Interviewer: What chemical problem does this site on the DUF4402 domain-containing protein from Alteromonadaceae pose? The sequences are these.
Target: MKNFKILSIAALVSVSTFSFAASETFQATVNAVSDATITNTTPLHFGAMQTASGSVCTMDNAGAVTGACDASNANIALGVVTVSGLLANTAVDVTVNGSSGSNVTFVSTVDIQNATGTHNAVSDNTTTAVTTNGSGDDLAINVYGTMTVDSDLTAGQAYTADYVVDVTFQ
Starting binder: SPPLSDEEIIRQAEELVEELERLGVPSQRLREIVQRAKKNPAARRRDLAYLQRRHEHAMRNRRRAALGLPPDPAAQQ

The predicted pose of the binder on its target:
């Protein structure tokens, strides 16, 4: 009985080490910097990361994370930004930039899609031309990429870094 | 042109935030980005690019106003 409890405590300590590291948030704030209406439909969230400087968490376009992060964290969410109010049959330029936050840096990768096309795995600070359909369809921008720990995190603290979505009418 | 030094990156970032403030963009969050970039050499180029993006948007809205066009309401974060 007591030996079994000791073994359970040891196993719990191991799980706590990974599940508690920076467990609260790597949230990114979208700043609307275009003439279109930009809605943060799903806030990007990396879940929990290991606290050590140099830790890297990578999210794919399905919202799955790998690296120095907890792939089972319930808060993990692929970012989704919706761009509406676009003119019909119009070319727009889309650029997305990540930035540094307290102790972390976000580098974006985006998928940009509408009824006329899909642009996958577009790098940070890379301008993509997209053309709207005859109704001025909305753009769906999936936001993912990497979160890097630049300075040691404190377990249980929330950390954020901003990104901006810039849509320019041509 | 040649790669910017770390000191020049910070100088340009500070100038961009001052210019954004003059253009009416709320500056508190932008100044926080600059302060973090001073402490994080690996992120400085990313942060400069972010501020340049914000500045290009603000300048576009200034040109639109000169043409009698409304600014984008969604940019009021």
């Amino acid at each position: 009985m007591k030996n079994f409890k000791i073994l359970s405590i040891a196993a719990l300590v191991s799980v706590s080490t990974f599940s508690f590291a920076a467990s609260e948030t790597f949230q990114a704030t979208v700043n609307a910097v275009s003439d279109a209406t930009i809605t943060n439909t799903t806030p990007l969230h990396f879940g929990a990361m290991q606290t050590a400087s140099g830790s890297v968490c990578t999210m794919d376009n399905a919202g799955a994370v790998t690296g120095a992060c907890d792939a089972s964290n319930a808060n993990i969410a692929l970012g989704v930004v919706t761009v509406s109010g676009l003119l019909a049959n119009t070319a727009v330029d889309v650029t997305v930039n990540g930035s540094s936050g307290s102790n972390v840096t976000f580098v974006s990768t985006v998928d940009i899609q509408n009824a006329t096309g899909t642009h996958n795995a577009v790098s940070d600070n890379t301008t993509t031309a997209v053309t709207t359909n005859g109704s001025g369809d909305d753009l769906a921008i999936n936001v993912y990429g990497t979160m890097t720990v630049d300075s040691d995190l404190t377990a249980g603290q929330a950390y954020t870094a901003d990104y901006v979505v810039d849509v320019t009418f041509q | 042109s040649p790669p910017l030094s770390d000191e020049e990156i910070i100088r340009q970032a500070e100038e961009l935030v001052e210019e954004l403030e003059r253009l009416g963009v709320p500056s508190q969050r932008l100044r926080e980005i600059v302060q973090r970039a001073k402490k994080n050499p690996a992120a400085r180029r990313r942060d400069l690019a972010y501020l340049q993006r914000r500045h290009e948007h603000a300048m576009r809205n200034r040109r639109r106003a000169a043409l009698g066009l409304p600014p984008d309401p969604a940019a009021q974060q």

Designer: It mixes surfaces. The target offers a flexible, polar loop of serines and glycine (S99 to S102), scattered acids (D124, D150, D162, D166), and strands carrying greasy side chains such as V107 and V164. A binder has to satisfy charge, polarity and grease at once. The starting one, a 77-residue minibinder, uses helices: its R29, R46, R53 and R60 pair with target acids, while its Y50 lies across N97, S99, D162, Y163 and V164. Every effect on binding I describe comes from a computed estimate of the interface, not a laboratory measurement, and the structures are modelled too.

Interviewer: The first candidate is A75I, near the binder's C-terminal end. What was the alanine doing?

Designer: Nothing steady against the target. The candidate underperforms the starting design in silico, by a wide margin. The model finds no placement it trusts, so there are no new contacts to read, and the old ones don't explain the drop.

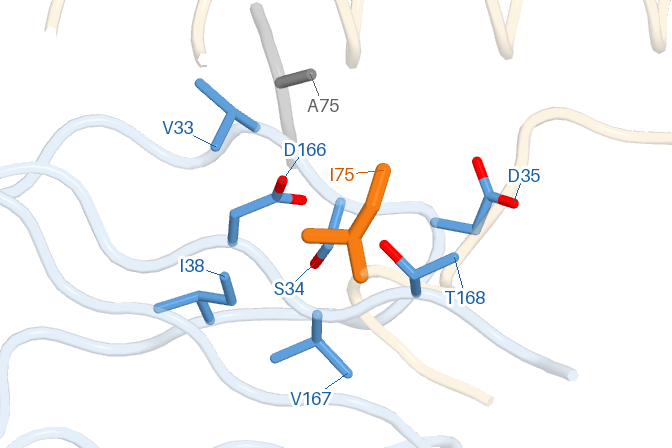
A75I laid onto the earlier pose, old side chain gray, new one orange, and target residues V33, S34, D35, I38, D166, V167 and T168 blue. Only one of the repeated predictions is pictured each time, with dashes for its possible hydrogen bonds; the text goes by what most predictions agree on, which may be fewer bonds.

Interviewer: Next, P26T with Y50R, still on the starting design?

Designer: Yes. P26 sits in a binder loop without steady target contact; Y50 is the helix 3 aromatic over N97, S99, D162, Y163 and V164. In silico, the pair falls far short of the best design so far. No reliable pose emerges. Losing the aromatic ring may matter, but the two edits can't be separated.

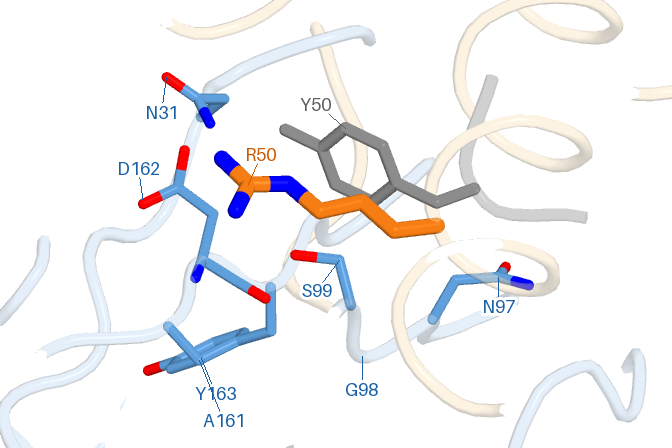
Y50R laid onto the earlier pose, with target residues N31, N97, G98, S99, A161, D162 and Y163.

Interviewer: Then H57E and A75E together?

Designer: The binder's H57, on helix 3, only grazes target D166, and A75 has no lasting contact. This candidate also underperforms heavily in silico, and its pose is too uncertain to interpret. A glutamate at 57 would probably be repelled by D166, since both are acidic, though the pairing hides each edit's share.

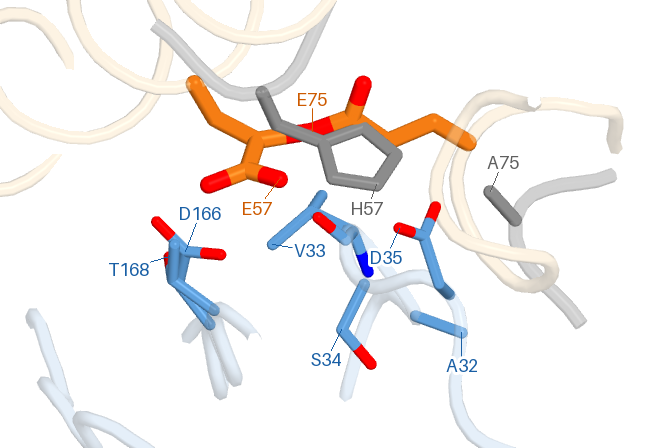
A75E and H57E laid onto the earlier pose, with target residues A32, V33, S34, D35, D166 and T168.

Interviewer: What about R64W plus A75S?

Designer: Neither old residue, R64 on helix 3 or A75 on the terminal strand, holds a steady target contact. Even so, the candidate is much weaker than the best design so far in silico. The prediction gives no dependable pose, and the contacts leave the result unexplained.

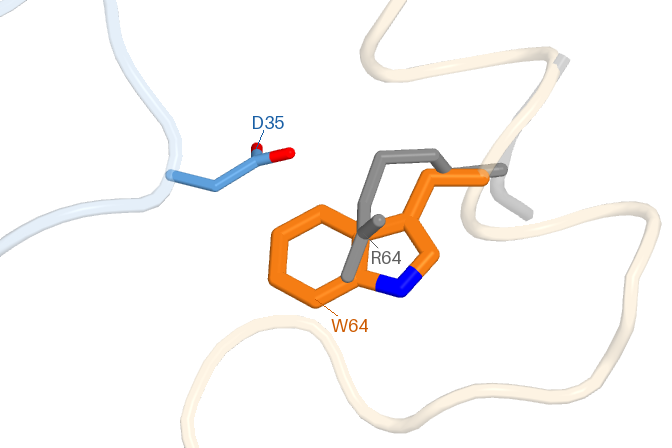
R64W laid onto the earlier pose, with target residue D35.

Interviewer: A49E is a single edit. Where does it sit?

Designer: On helix 3, where the small alanine lightly touches target N97 and N125. The glutamate version underperforms in silico by a large margin, without a pose worth trusting. The likely trouble is a bigger, charged side chain where a small one sat.

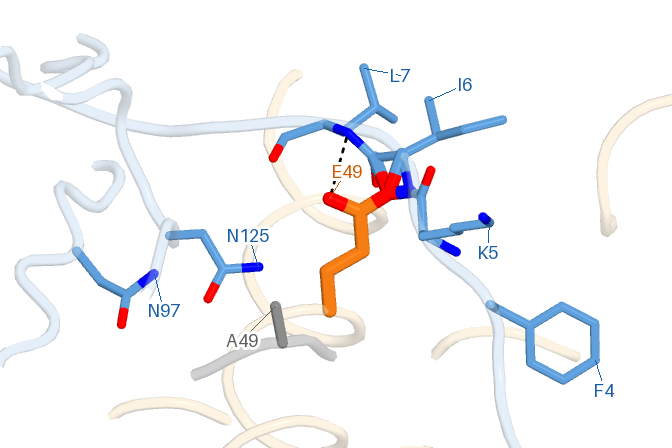
A49E, with target residues F4, K5, I6, L7, N97 and N125.

Interviewer: And two tryptophans, Y50W and R53W?

Designer: Both replace working helix 3 residues. Y50 covers the patch from N97 to V164, while R53 contacts T95 and V164, hydrogen-bonds N97 and N125, and forms a salt bridge with D166. The double edit is far behind in silico, again with no convincing pose. Tryptophan can't replace arginine's positive charge, which may contribute, but neither edit is tested alone.

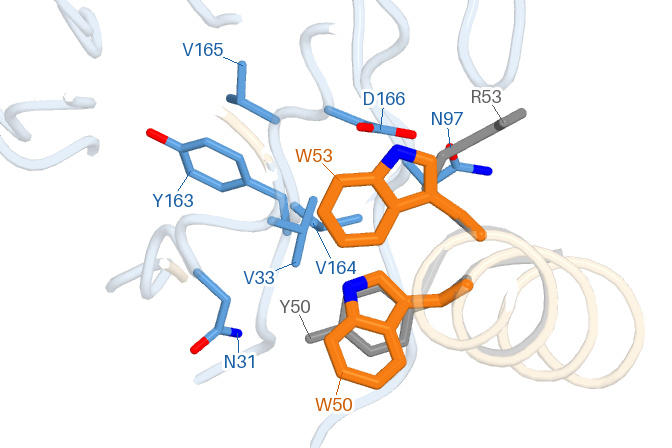
R53W and Y50W laid onto the earlier pose, with target residues N31, V33, N97, Y163, V164, V165 and D166.

Interviewer: So the starting design still stands. Now I33L, on helix 2?

Designer: I33 lightly touches the target's S99 and S100. This candidate outperforms the starting design in silico by a wide margin, so L33 is carried forward. The leucine's own contact stays just as light. The pose shifts, though: the binder's R36 and R44 gain hydrogen bonds to S100, while N40 loses its bond to D150. Those extra polar contacts may help, but the leucine's contacts alone don't explain the gain.

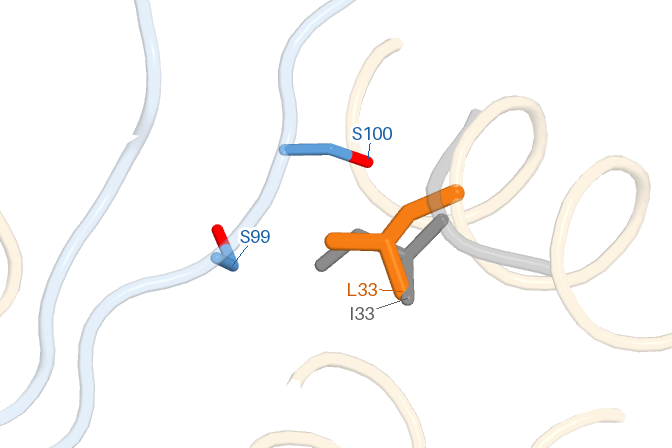
I33L, the old binder laid onto the new pose, with target residues S99 and S100.

Interviewer: On that new background, D47R?

Designer: D47, on helix 3, hydrogen-bonds both the side chain and the backbone of target S100. Arginine there makes the candidate underperform drastically in silico, and the pose loses all confidence. The edit swaps a negative charge for a positive one, which probably costs the binder its hold on that serine.

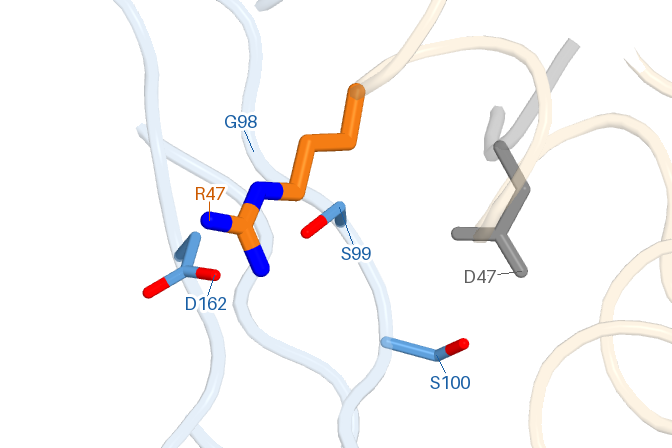
D47R laid onto the earlier pose, with target residues G98, S99, S100 and D162.

Interviewer: A gentler change, then: D47N with Y50F?

Designer: The same D47 bonds to S100 are at stake, plus Y50's broad contact. In silico, the pair lands well below the best design so far, which keeps both original residues. N47 still bonds the S100 backbone but not its side chain, and F50 keeps its neighbors except N97. R36 and R44 also lose their bonds to S100, and new contacts from R36 and R46 don't make up for it. Two edits together leave the blame open.

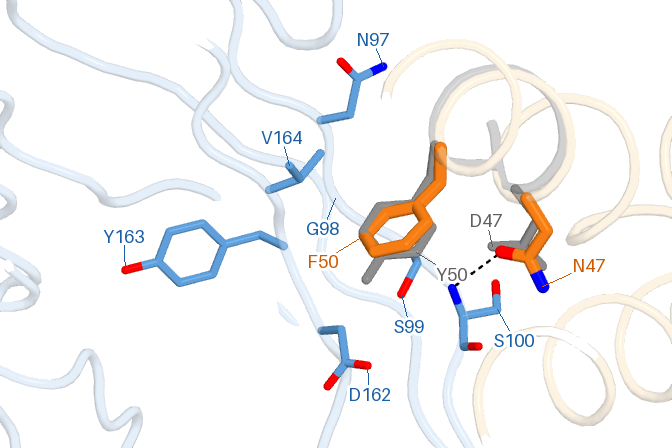
Y50F and D47N, with target residues N97, G98, S99, S100, D162, Y163 and V164.

Interviewer: D47N by itself should help sort that out. How does it do?

Designer: With D47's two kinds of bond to S100 as the reference, asparagine alone also underperforms by a wide margin in silico. It keeps the backbone bond and loses the side-chain one; R36 now reaches S102, but R36 and R44 no longer bond the S100 side chain. So this edit is harmful by itself in the prediction, perhaps because asparagine lacks aspartate's negative charge.

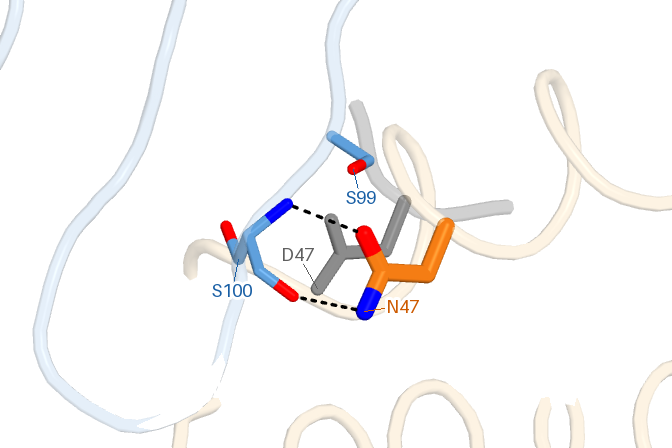
D47N, with target residues S99 and S100.

Interviewer: Now D47N with A75I?

Designer: D47 is still the S100 anchor, and A75 now just brushes target I38. The combination underperforms in silico, plainly but less severely than D47N alone. I75 covers I38, T39, N40, V81 and V165, and its backbone pairs with V165's. N47 again keeps only the backbone bond to S100. The greasy contact may offset part of the asparagine's cost.

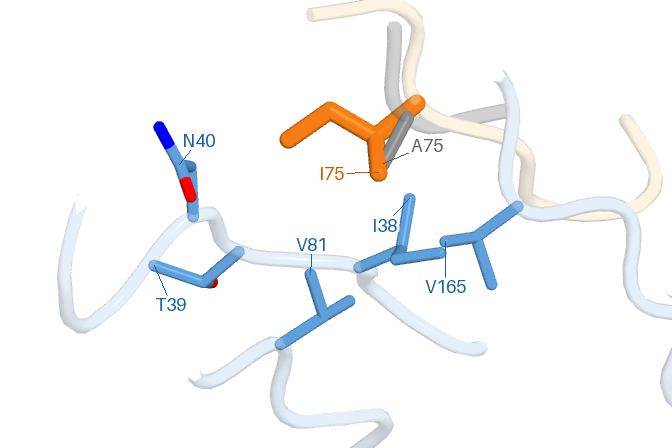
A75I, with target residues I38, T39, N40, V81 and V165.

Interviewer: And A75E alone, with D47 back in place?

Designer: The starting point is that same faint touch on I38. Glutamate leaves the candidate far worse than the best design so far in silico, with no pose to rely on. A charged side chain probably suits poorly a spot beside I38, V81 and V165.

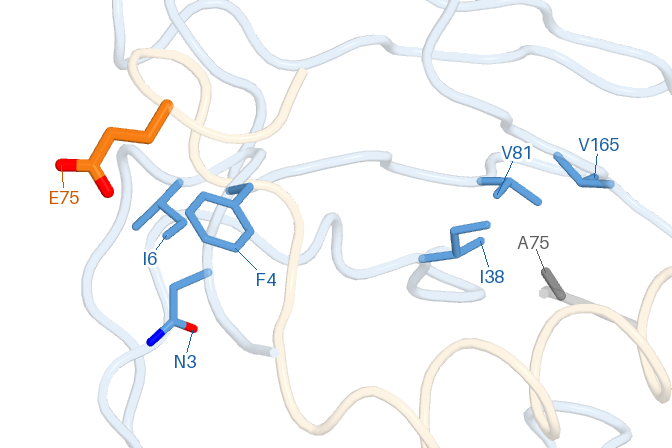
A75E laid onto the earlier pose, with target residues N3, F4, I6, I38, V81 and V165.

Interviewer: One more at 47: D47F?

Designer: That gives up an acid bonded to S100 for a ring. The candidate trails badly in silico, and its placement can't be trusted. Phenylalanine has neither the charge nor the polar groups to replace aspartate's bonds, a likely reason for the loss.

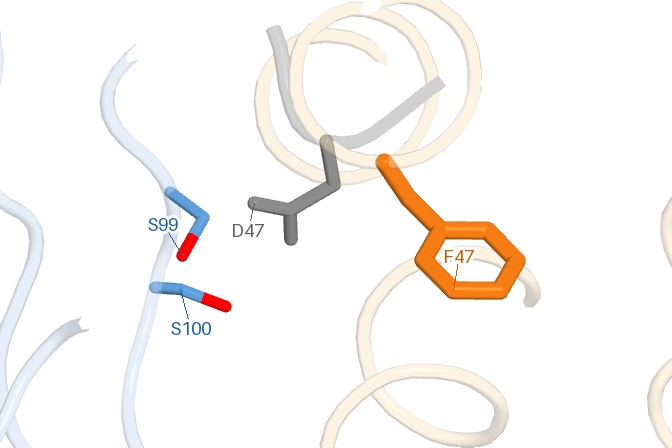
D47F laid onto the earlier pose, with target residues S99 and S100.

Interviewer: Next come Y50F and P73L together. What do the old residues do?

Designer: Y50 spans N97, S99, D162, Y163 and V164; P73, on the terminal strand, barely meets A36 and T37. This candidate outperforms the best design so far in silico, so F50 and L73 join L33. F50 keeps every one of the tyrosine's contacts. L73 covers A36, T37 and I38, and its backbone bonds with V167's. N40 regains D150 and H57 bonds D166, though R36 and R44 lose S100's side chain. Leucine's larger greasy surface may help, but the pair shares the credit.

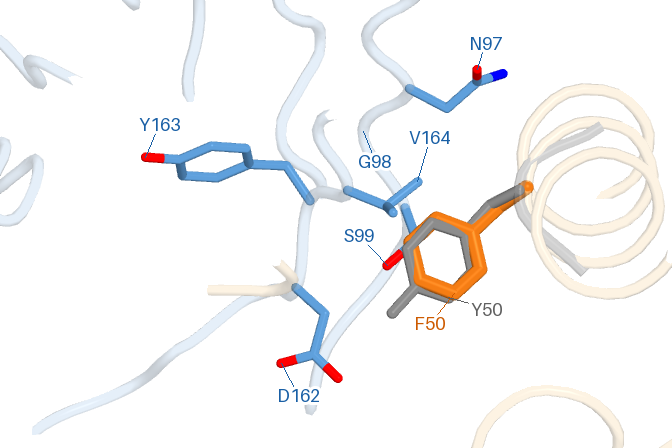
Y50F, with target residues N97, G98, S99, D162, Y163 and V164.

Interviewer: And A75I on this background?

Designer: A75 now rests on I38, with a backbone bond to V165. Isoleucine outperforms it in silico, a clear step up, and is carried forward. It keeps that bond and spreads over T39, N40, V81 and V165 as well. The extra greasy surface is the likely reason. Why the same edit fails on the starting design, the contacts don't say.

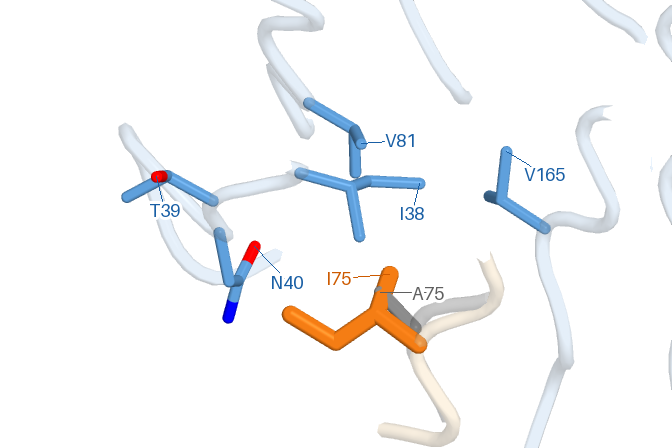
A75I, with target residues I38, T39, N40, V81 and V165.

Interviewer: Where does that leave the overall best?

Designer: With I33L, Y50F, P73L and A75I combined, it outperforms the starting design by a wide margin in silico, and its modelled interface is confident. Whether it really binds is unknown.
Final binder: SPPLSDEEIIRQAEELVEELERLGVPSQRLRELVQRAKKNPAARRRDLAFLQRRHEHAMRNRRRAALGLPPDLAIQQ

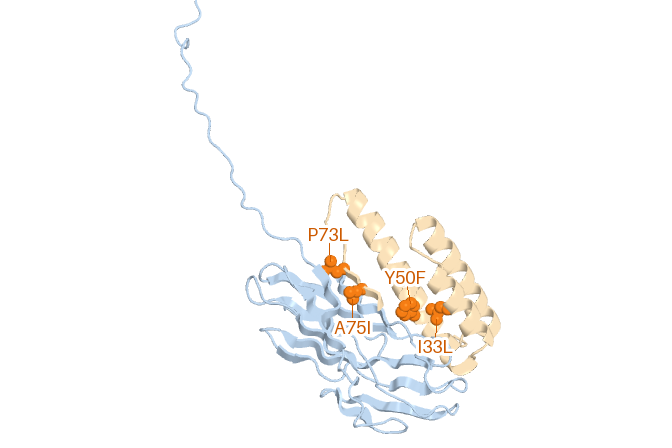
The whole final complex, target pale blue and binder pale orange, with the side chains that differ from the start as orange spheres.

Interviewer: What does this target want from a binder?

Designer: The predictions favor an acid at 47, facing S100: asparagine, arginine and phenylalanine all lose there. At 50 they favor a flat aromatic; phenylalanine does well alongside L73, while arginine and tryptophan fail only in company, so that lesson is tentative. Keep arginines at 29 and 46 for D162 and D124, and at 53, which meets D166, though its replacement is tested only beside Y50W. Leucine is preferred at 33, for reasons the contacts leave unclear.

On the terminal strand, greasy side chains at 73 and 75 suit I38, V81 and V165, while backbone bonds tie the strand to V165 and V167. Leucine at 73 is never tested alone, and isoleucine at 75 pays off only once L33, F50 and L73 are present. Avoid glutamate at 49 and 75, and be wary of it at 57, near D166.